An isoleucine near the end of a helix stands out at this binding site, its branched side chain offering a greasy hold beside a small glycine. It belongs to the target, a carboxymuconolactone decarboxylase-like domain-containing protein from an unclassified member of candidate division NC10. All structures and binding outcomes here came from computation, not from measurement.

Target sequence: MKERIILLAALAEAVAGGQPHRFEGLVKAAYEAGADREDLLTAVEIGRVIGEVSGPVLTEARATVQAWQWMVVHHLTHRANVEAKTRRRERWALSIPR

Starting minibinder, 82 residues: SDKEERKEIIKALIAAVIRYVIERLRSAFSGSDEEKKNPKVKEFKKRIIKQLDELAKENGVLKADDYRDAVKDAFKIFFKNA

Predicted complex (target, then binder):
């Protein structure tokens, strides 16, 4: 029962968050944990209803977070590229025969 | 599953989904201890309850006693400590 509820809750969360790539795996896992069809549909319906209320707010919040994450990823990617260039030059130097 | 088990599942689903949604929305609203003063949070809770009331009319299995307390408790937990 506990595992079934956790997986049904994850399915409802995925529905509310608009994460269709997770649906098949969560449905399958919840079914294997003992969820019946009615449990699965209830999770989907609760997730859908709450997601529809919060959809416009979540869309705006996600866009803001994605813009923030994109800026952070860009800075981290820039740093990683500088570090990779440094390591490539170091590797080059170290691979020169002694 | 039986009626009592189904009530427990519904309560857990509502608590988990509302917790998930509120956590994702908190950074968009403020991220401060003043969130419980935000009238938009109150309106959001009202809209969730209204839509669940509509689902209960359609579903017949979903009862107000099963989800209203779960919604209120989820909002209390996440805005009481914020």

That isoleucine is Ile50. In the starting model, the binder's first helix lay across it and nearby target residues such as Ala9, Ala12 and Ile46, while the second helix reached Val49 and Val53. Every mutation below was made in the binder, and each variant was compared with the current lead, initially the starting design.

## Variant 1: Val17 and Leu25

With valine 17 to glutamine and leucine 25 to methionine, predicted binding went down. Val17 had packed against target Ala12 and Ile50, and loop residue Leu25 against target Val57 and Leu58. The variant could not be placed reliably. A polar amide among nonpolar neighbors was a plausible cause, though the two mutations were not separated.

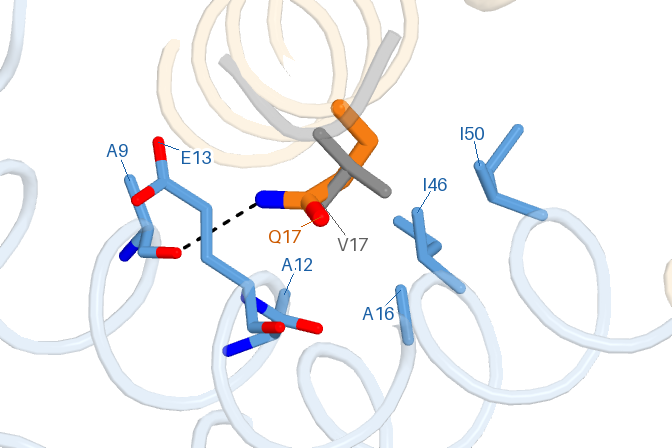
Valine 17 to glutamine near target Ala12 and Ile50, with the old side chain gray, the new one orange and target residues blue. These views use one predicted model apiece and draw its polar contacts as dashes; only those that persist from model to model count as bonds in the text.

## Variant 2: Val17

As far as predicted binding went, valine 17 to asparagine was strongly detrimental, leaving no trustworthy arrangement of the complex. Burying an amide costs its hydrogen bonds to water, which the side chains of target Ala12 and Ile50 cannot replace. Both amides tried here suggested that this position needed to stay nonpolar.

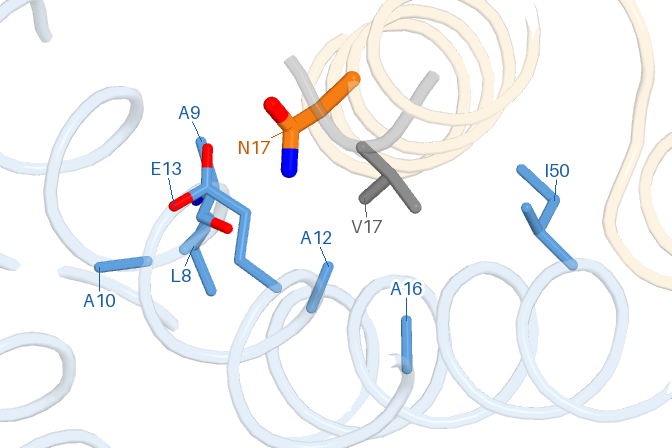
Valine 17 to asparagine, overlaid on the earlier pose, near target Ala12 and Ile50.

## Variant 3: Glu5 and Ile10

Owing to glutamate 5 to proline and isoleucine 10 to leucine, the modelled complex weakened sharply and its geometry became uncertain. Glu5 had formed a salt bridge with target Arg4, while Ile10 grazed target Thr42 and Ile46. Proline removes that charge and can disturb a helix, but the leucine may also have contributed.

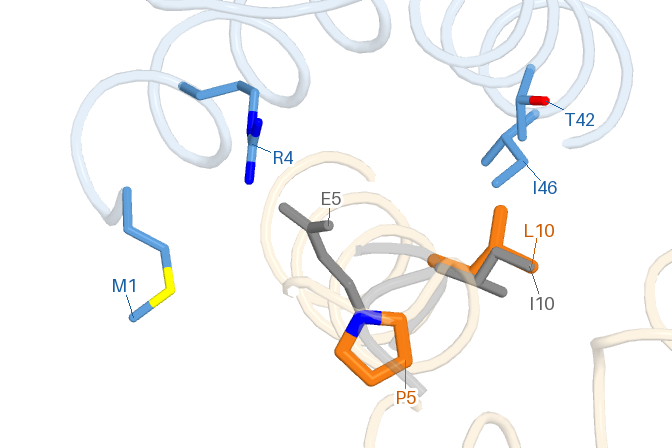
Glutamate 5 to proline and isoleucine 10 to leucine, with target Arg4, Thr42 and Ile46.

## Variant 4: Arg6

With arginine 6 to glutamate, expected binding fell steeply. Arg6 had rested against target Glu38, in an acidic patch with Asp36 and Asp39. The reversed charge probably repelled that patch, and no dependable binding mode emerged.

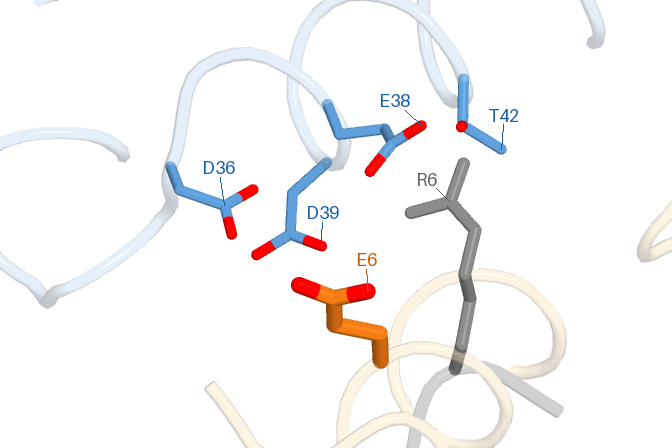
Arginine 6 to glutamate, overlaid on the earlier pose, near target Asp36, Glu38 and Asp39.

## Variant 5: Val21 and Leu25

For predicted binding, valine 21 to isoleucine with leucine 25 to tyrosine was beneficial, and this became the current lead. Like the valine, Ile21 only brushed target Ala16 and Ile50, though it also reached Gly51 in place of Ser54. Tyr25 gave up the leucine's packing on target Val57 and Leu58. These contacts did not explain the gain, and neither mutation could be credited alone.

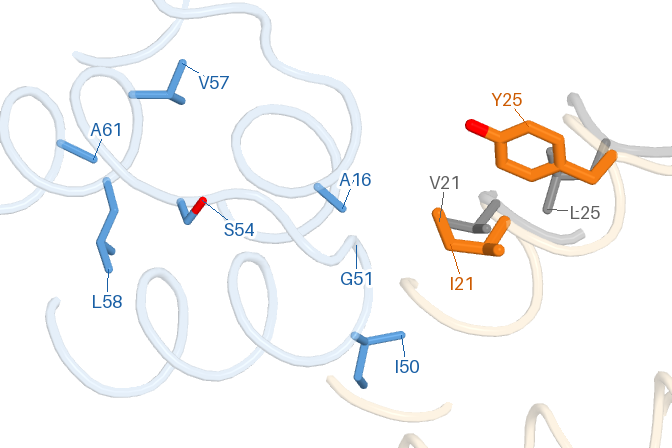
Valine 21 to isoleucine and leucine 25 to tyrosine, with target Ala16, Ile50, Val57 and Leu58.

## Variant 6: Gln51

Owing to glutamine 51 to tryptophan, the computed complex became much weaker. In the current lead, Gln51 lightly touched target Val49, whereas the variant had no convincing placement. The bulky, rigid indole may have found too little room.

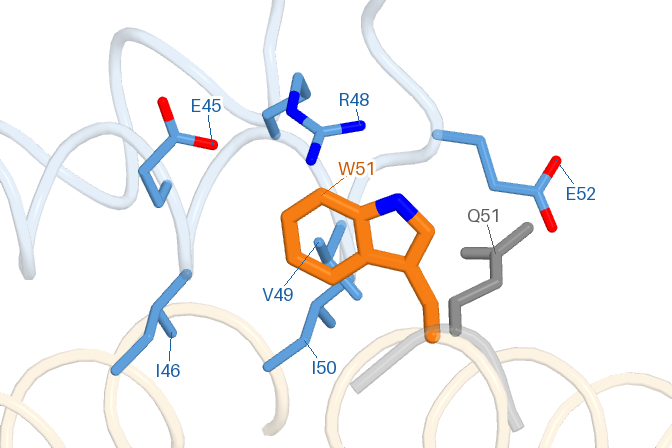
Glutamine 51 to tryptophan, overlaid on the earlier pose, near target Val49 and Glu52.

## Variant 7: Tyr20 and Leu55

With tyrosine 20 to lysine and leucine 55 to histidine, predicted binding dropped. The tyrosine had covered target Glu13, Ala16 and Gly17, but lysine kept only Glu13. His55 retained the leucine's contacts with target Glu45 and Val49, though with a more polar side chain. Either change could have cost nonpolar packing.

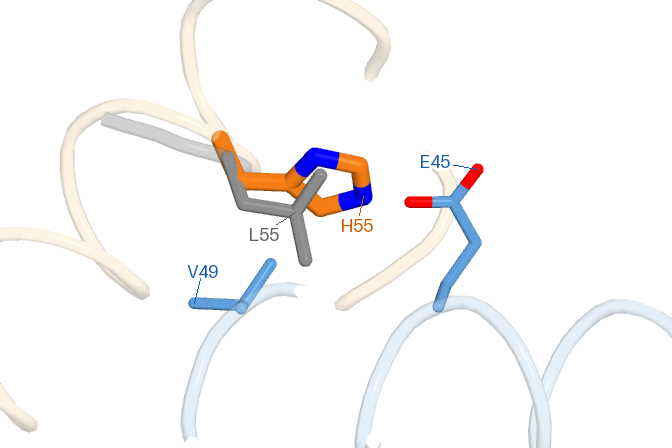
Leucine 55 to histidine beside target Glu45 and Val49, with the old binder overlaid on the new pose.

## Variant 8: Arg6

Arginine 6 to glutamate, now made in the current lead, was highly detrimental to expected binding. Here Arg6 had both packed on target Glu38 and formed a salt bridge with target Asp39. The variant again lacked a reliable position, strengthening the case for charge repulsion.

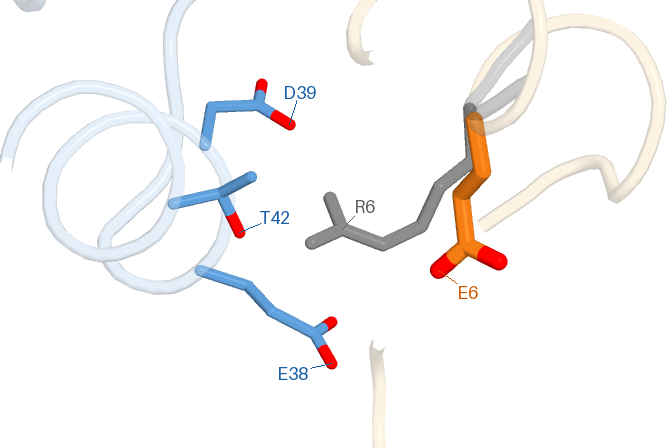
Arginine 6 to glutamate, overlaid on the earlier pose, beside target Glu38, Asp39 and Thr42.

## Variant 9: Leu13

Owing to leucine 13 to alanine, the modelled complex strengthened, and this became the current lead. Leucine had touched target Leu8, Ala9, Thr42, Ala43 and Ile46, and alanine kept only Ile46. However, binder Ser1 gained hydrogen bonds to target Asp36 and Asp39, and binder Glu5 a salt bridge to target Lys2. The smaller side chain may have let the helix settle better, a reminder that a well-connected residue can still be too large.

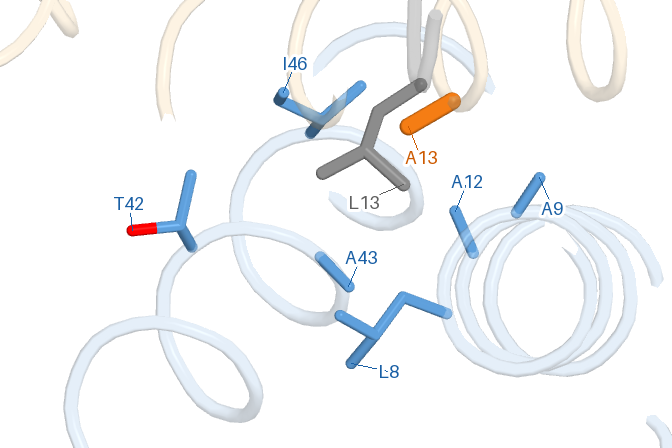
Leucine 13 to alanine among target Leu8, Ala9, Thr42 and Ile46.

## Variant 10: Glu58

With glutamate 58 to phenylalanine, computed binding declined. Neither side chain held a steady contact with the target. Elsewhere, binder Ile18 gained packing on target Ile50, while binder Arg6 lost its packing on target Glu38. The ring thus added no grip of its own and may have shifted the fit unfavorably.

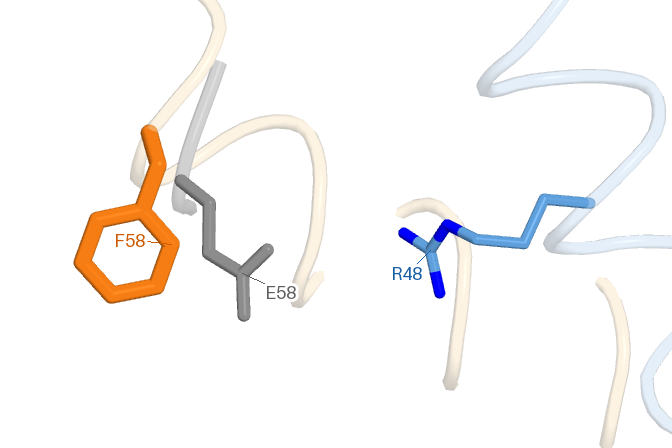
Glutamate 58 to phenylalanine near target Arg48.

## Variant 11: Ile18

As far as predicted binding went, isoleucine 18 to glutamine was severely detrimental, and the binder's placement became doubtful. Ile18 had only skimmed target Ile50, so lost contact alone seemed insufficient as an explanation. The isoleucine may also have supported the binder's own hydrophobic core.

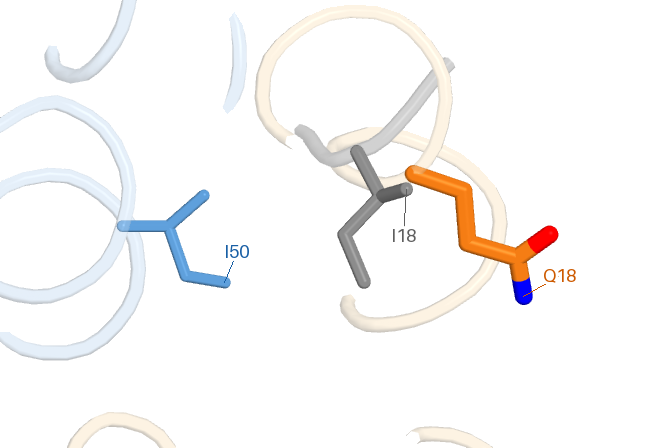
Isoleucine 18 to glutamine near target Ile50.

## Variant 12: Ile9 and Ile18

Owing to isoleucine 9 to glutamine and isoleucine 18 to valine, the predicted complex weakened greatly, with no credible docking. Ile9 had packed against target Leu8 and Asp39, and Ile18 had grazed target Ile50. One mutation added polarity and the other trimmed a nonpolar side chain, and either could have loosened the first helix.

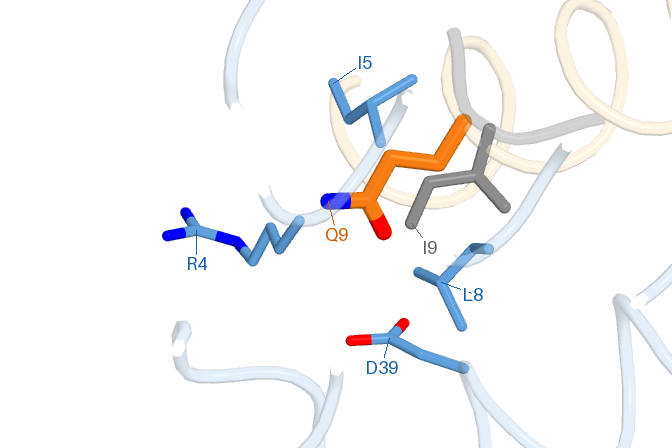
Isoleucine 9 to glutamine, overlaid on the earlier pose, near target Leu8 and Asp39.

## Variant 13: Arg47

With arginine 47 to lysine, expected binding stayed about the same. Arginine had no lasting target contact in the current lead, while lysine packed on target Val53. The swap preserved the charge, the new contact brought no clear benefit, and Arg47 was kept.

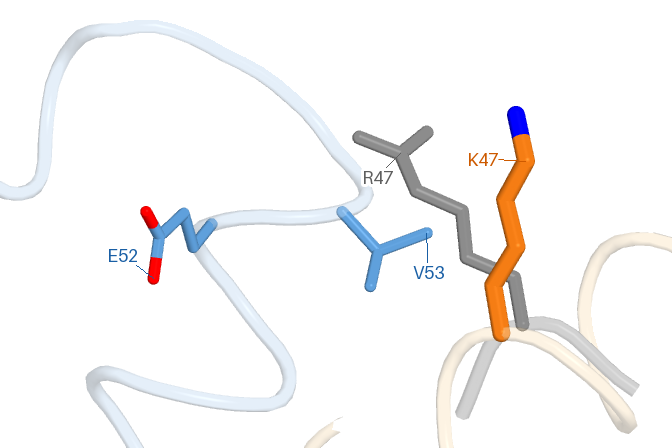
Arginine 47 to lysine near target Glu52 and Val53.

## Variant 14: Glu8 and Leu52

For modelled binding, glutamate 8 to proline with leucine 52 to phenylalanine was very detrimental. Glu8 had leaned on target Ile5 and Leu52 on target Val49, but the variant could not be positioned with confidence. Proline may have distorted the first helix, or phenylalanine may have crowded the second.

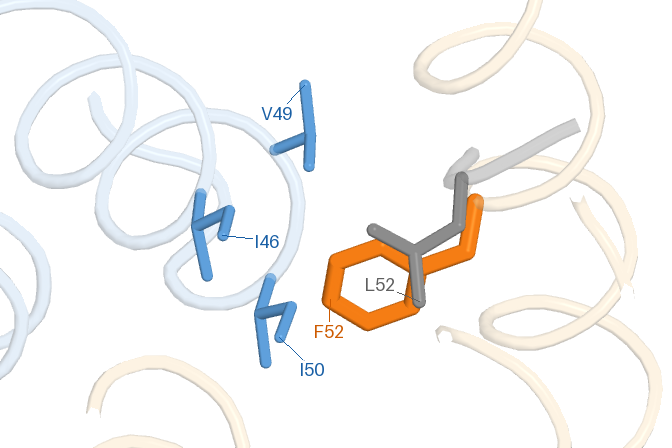
Leucine 52 to phenylalanine, overlaid on the earlier pose, near target Ile46, Val49 and Ile50.

## Variant 15: Lys40 and Glu43

Owing to lysine 40 to alanine and glutamate 43 to arginine, the computed complex strengthened, and this became the current lead. Neither position touched the target consistently, before or after, so contacts offered no explanation. The pair may have stabilized the binder's second helix or improved its charge distribution.

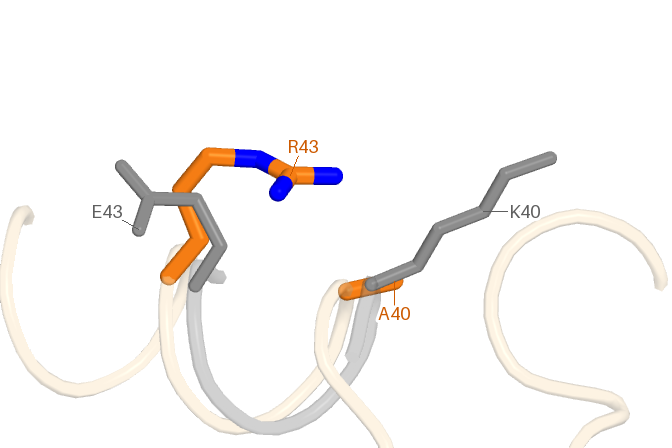
Lysine 40 to alanine and glutamate 43 to arginine, with no target residue close enough to draw.

## Variant 16: Phe29

With phenylalanine 29 to histidine, predicted binding went down. This loop position made no persistent target contact in either form. Binder Arg47 and Gln51 gained hydrogen bonds to the target backbone and Leu52 gained packing on target Ile50, but binder Ile14 lost its hold on that residue. The more polar ring may have altered how the binder's helices sat together.

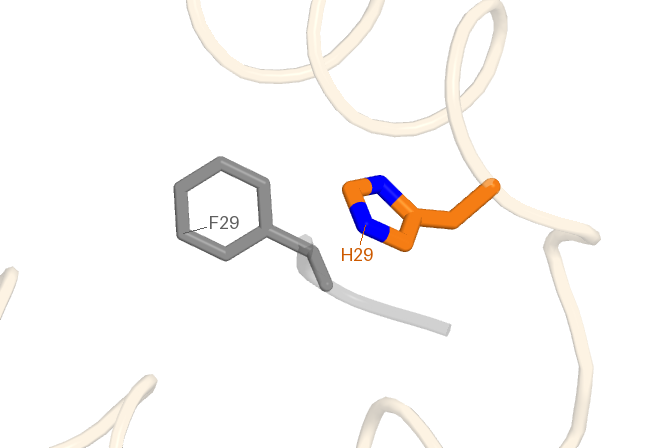
Phenylalanine 29 to histidine, with the old binder overlaid on the new pose and no target residue close enough to draw.

## Variant 17: Tyr20 and Ser27

As far as expected binding went, tyrosine 20 to leucine with serine 27 to alanine was detrimental. Tyr20 had lain on target Glu13 and Gly17, whereas leucine touched Glu13 and Ala16. Position 27 had no stable target contact either way. Both replacements for Tyr20 lost Gly17, suggesting that a flat ring suited this surface, although neither was tested alone.

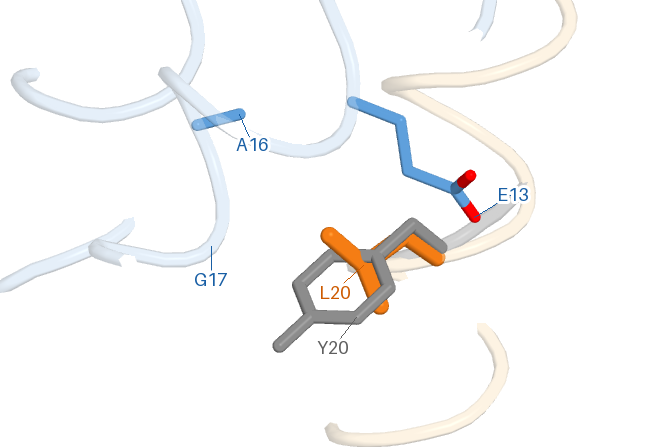
Tyrosine 20 to leucine by target Glu13, Ala16 and Gly17, with the old binder overlaid on the new pose.

## Variant 18: Arg24 and Ile48

Owing to arginine 24 to glutamine and isoleucine 48 to valine, the modelled complex weakened. Position 24 had no steady partner before or after, and Val48 still packed on target Ile50. Binder Ala40, Arg43 and Phe44 picked up target Ala61, Glu60 and Val57, respectively, but binder Ile14 again lost Ile50. The shorter valine may have let the binder shift.

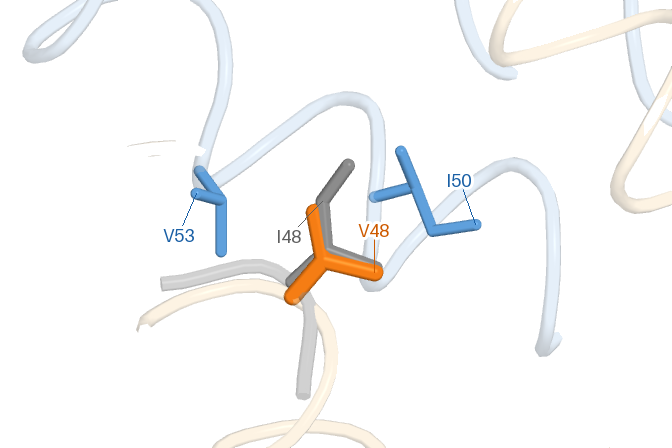
Isoleucine 48 to valine near target Ile50 and Val53, with the old binder overlaid on the new pose.

## The final design

Variant 15 was the best overall, with a confidently modelled interface and far better predicted binding than the start. It carried leucine 13 to alanine, valine 21 to isoleucine, leucine 25 to tyrosine, lysine 40 to alanine and glutamate 43 to arginine.

Final sequence: SDKEERKEIIKAAIAAVIRYIIERYRSAFSGSDEEKKNPAVKRFKKRIIKQLDELAKENGVLKADDYRDAVKDAFKIFFKNA

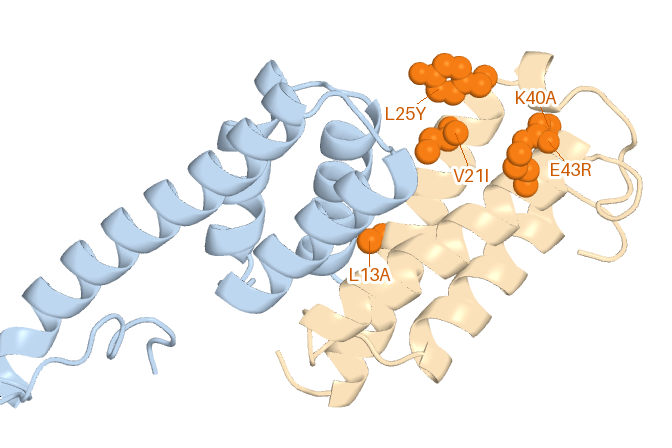
The final complex, with the target pale blue, the binder pale orange and side chains that differ from the start as orange spheres.

The predictions favored a nonpolar cradle for target Ile50, built from binder Ile14, Val17, Ile21 and Ile48, with Ile18 kept nearby. Target Ile46 was met by binder Ile10, Ile14 and a small alanine at 13, and target Val49 by binder Leu52 and Leu55. An aromatic residue at binder position 20 appeared to suit target Glu13 and Gly17.

Around this center, the models favored complementary polar groups, above all a positive charge at binder position 6 facing target Glu38 and Asp39. In the final model, binder Ser1 also bonded to target Asp36 and Asp39, Glu5 to target Arg4, and Arg47 and Gln51 to target Glu52.

The predictions argued against amides at binder positions 17 and 18, an acid at 6, tryptophan at 51, phenylalanine at 58 and histidine at 29. Less certainly, since they came in paired mutations, they also disfavored prolines in the first helix and replacing Tyr20.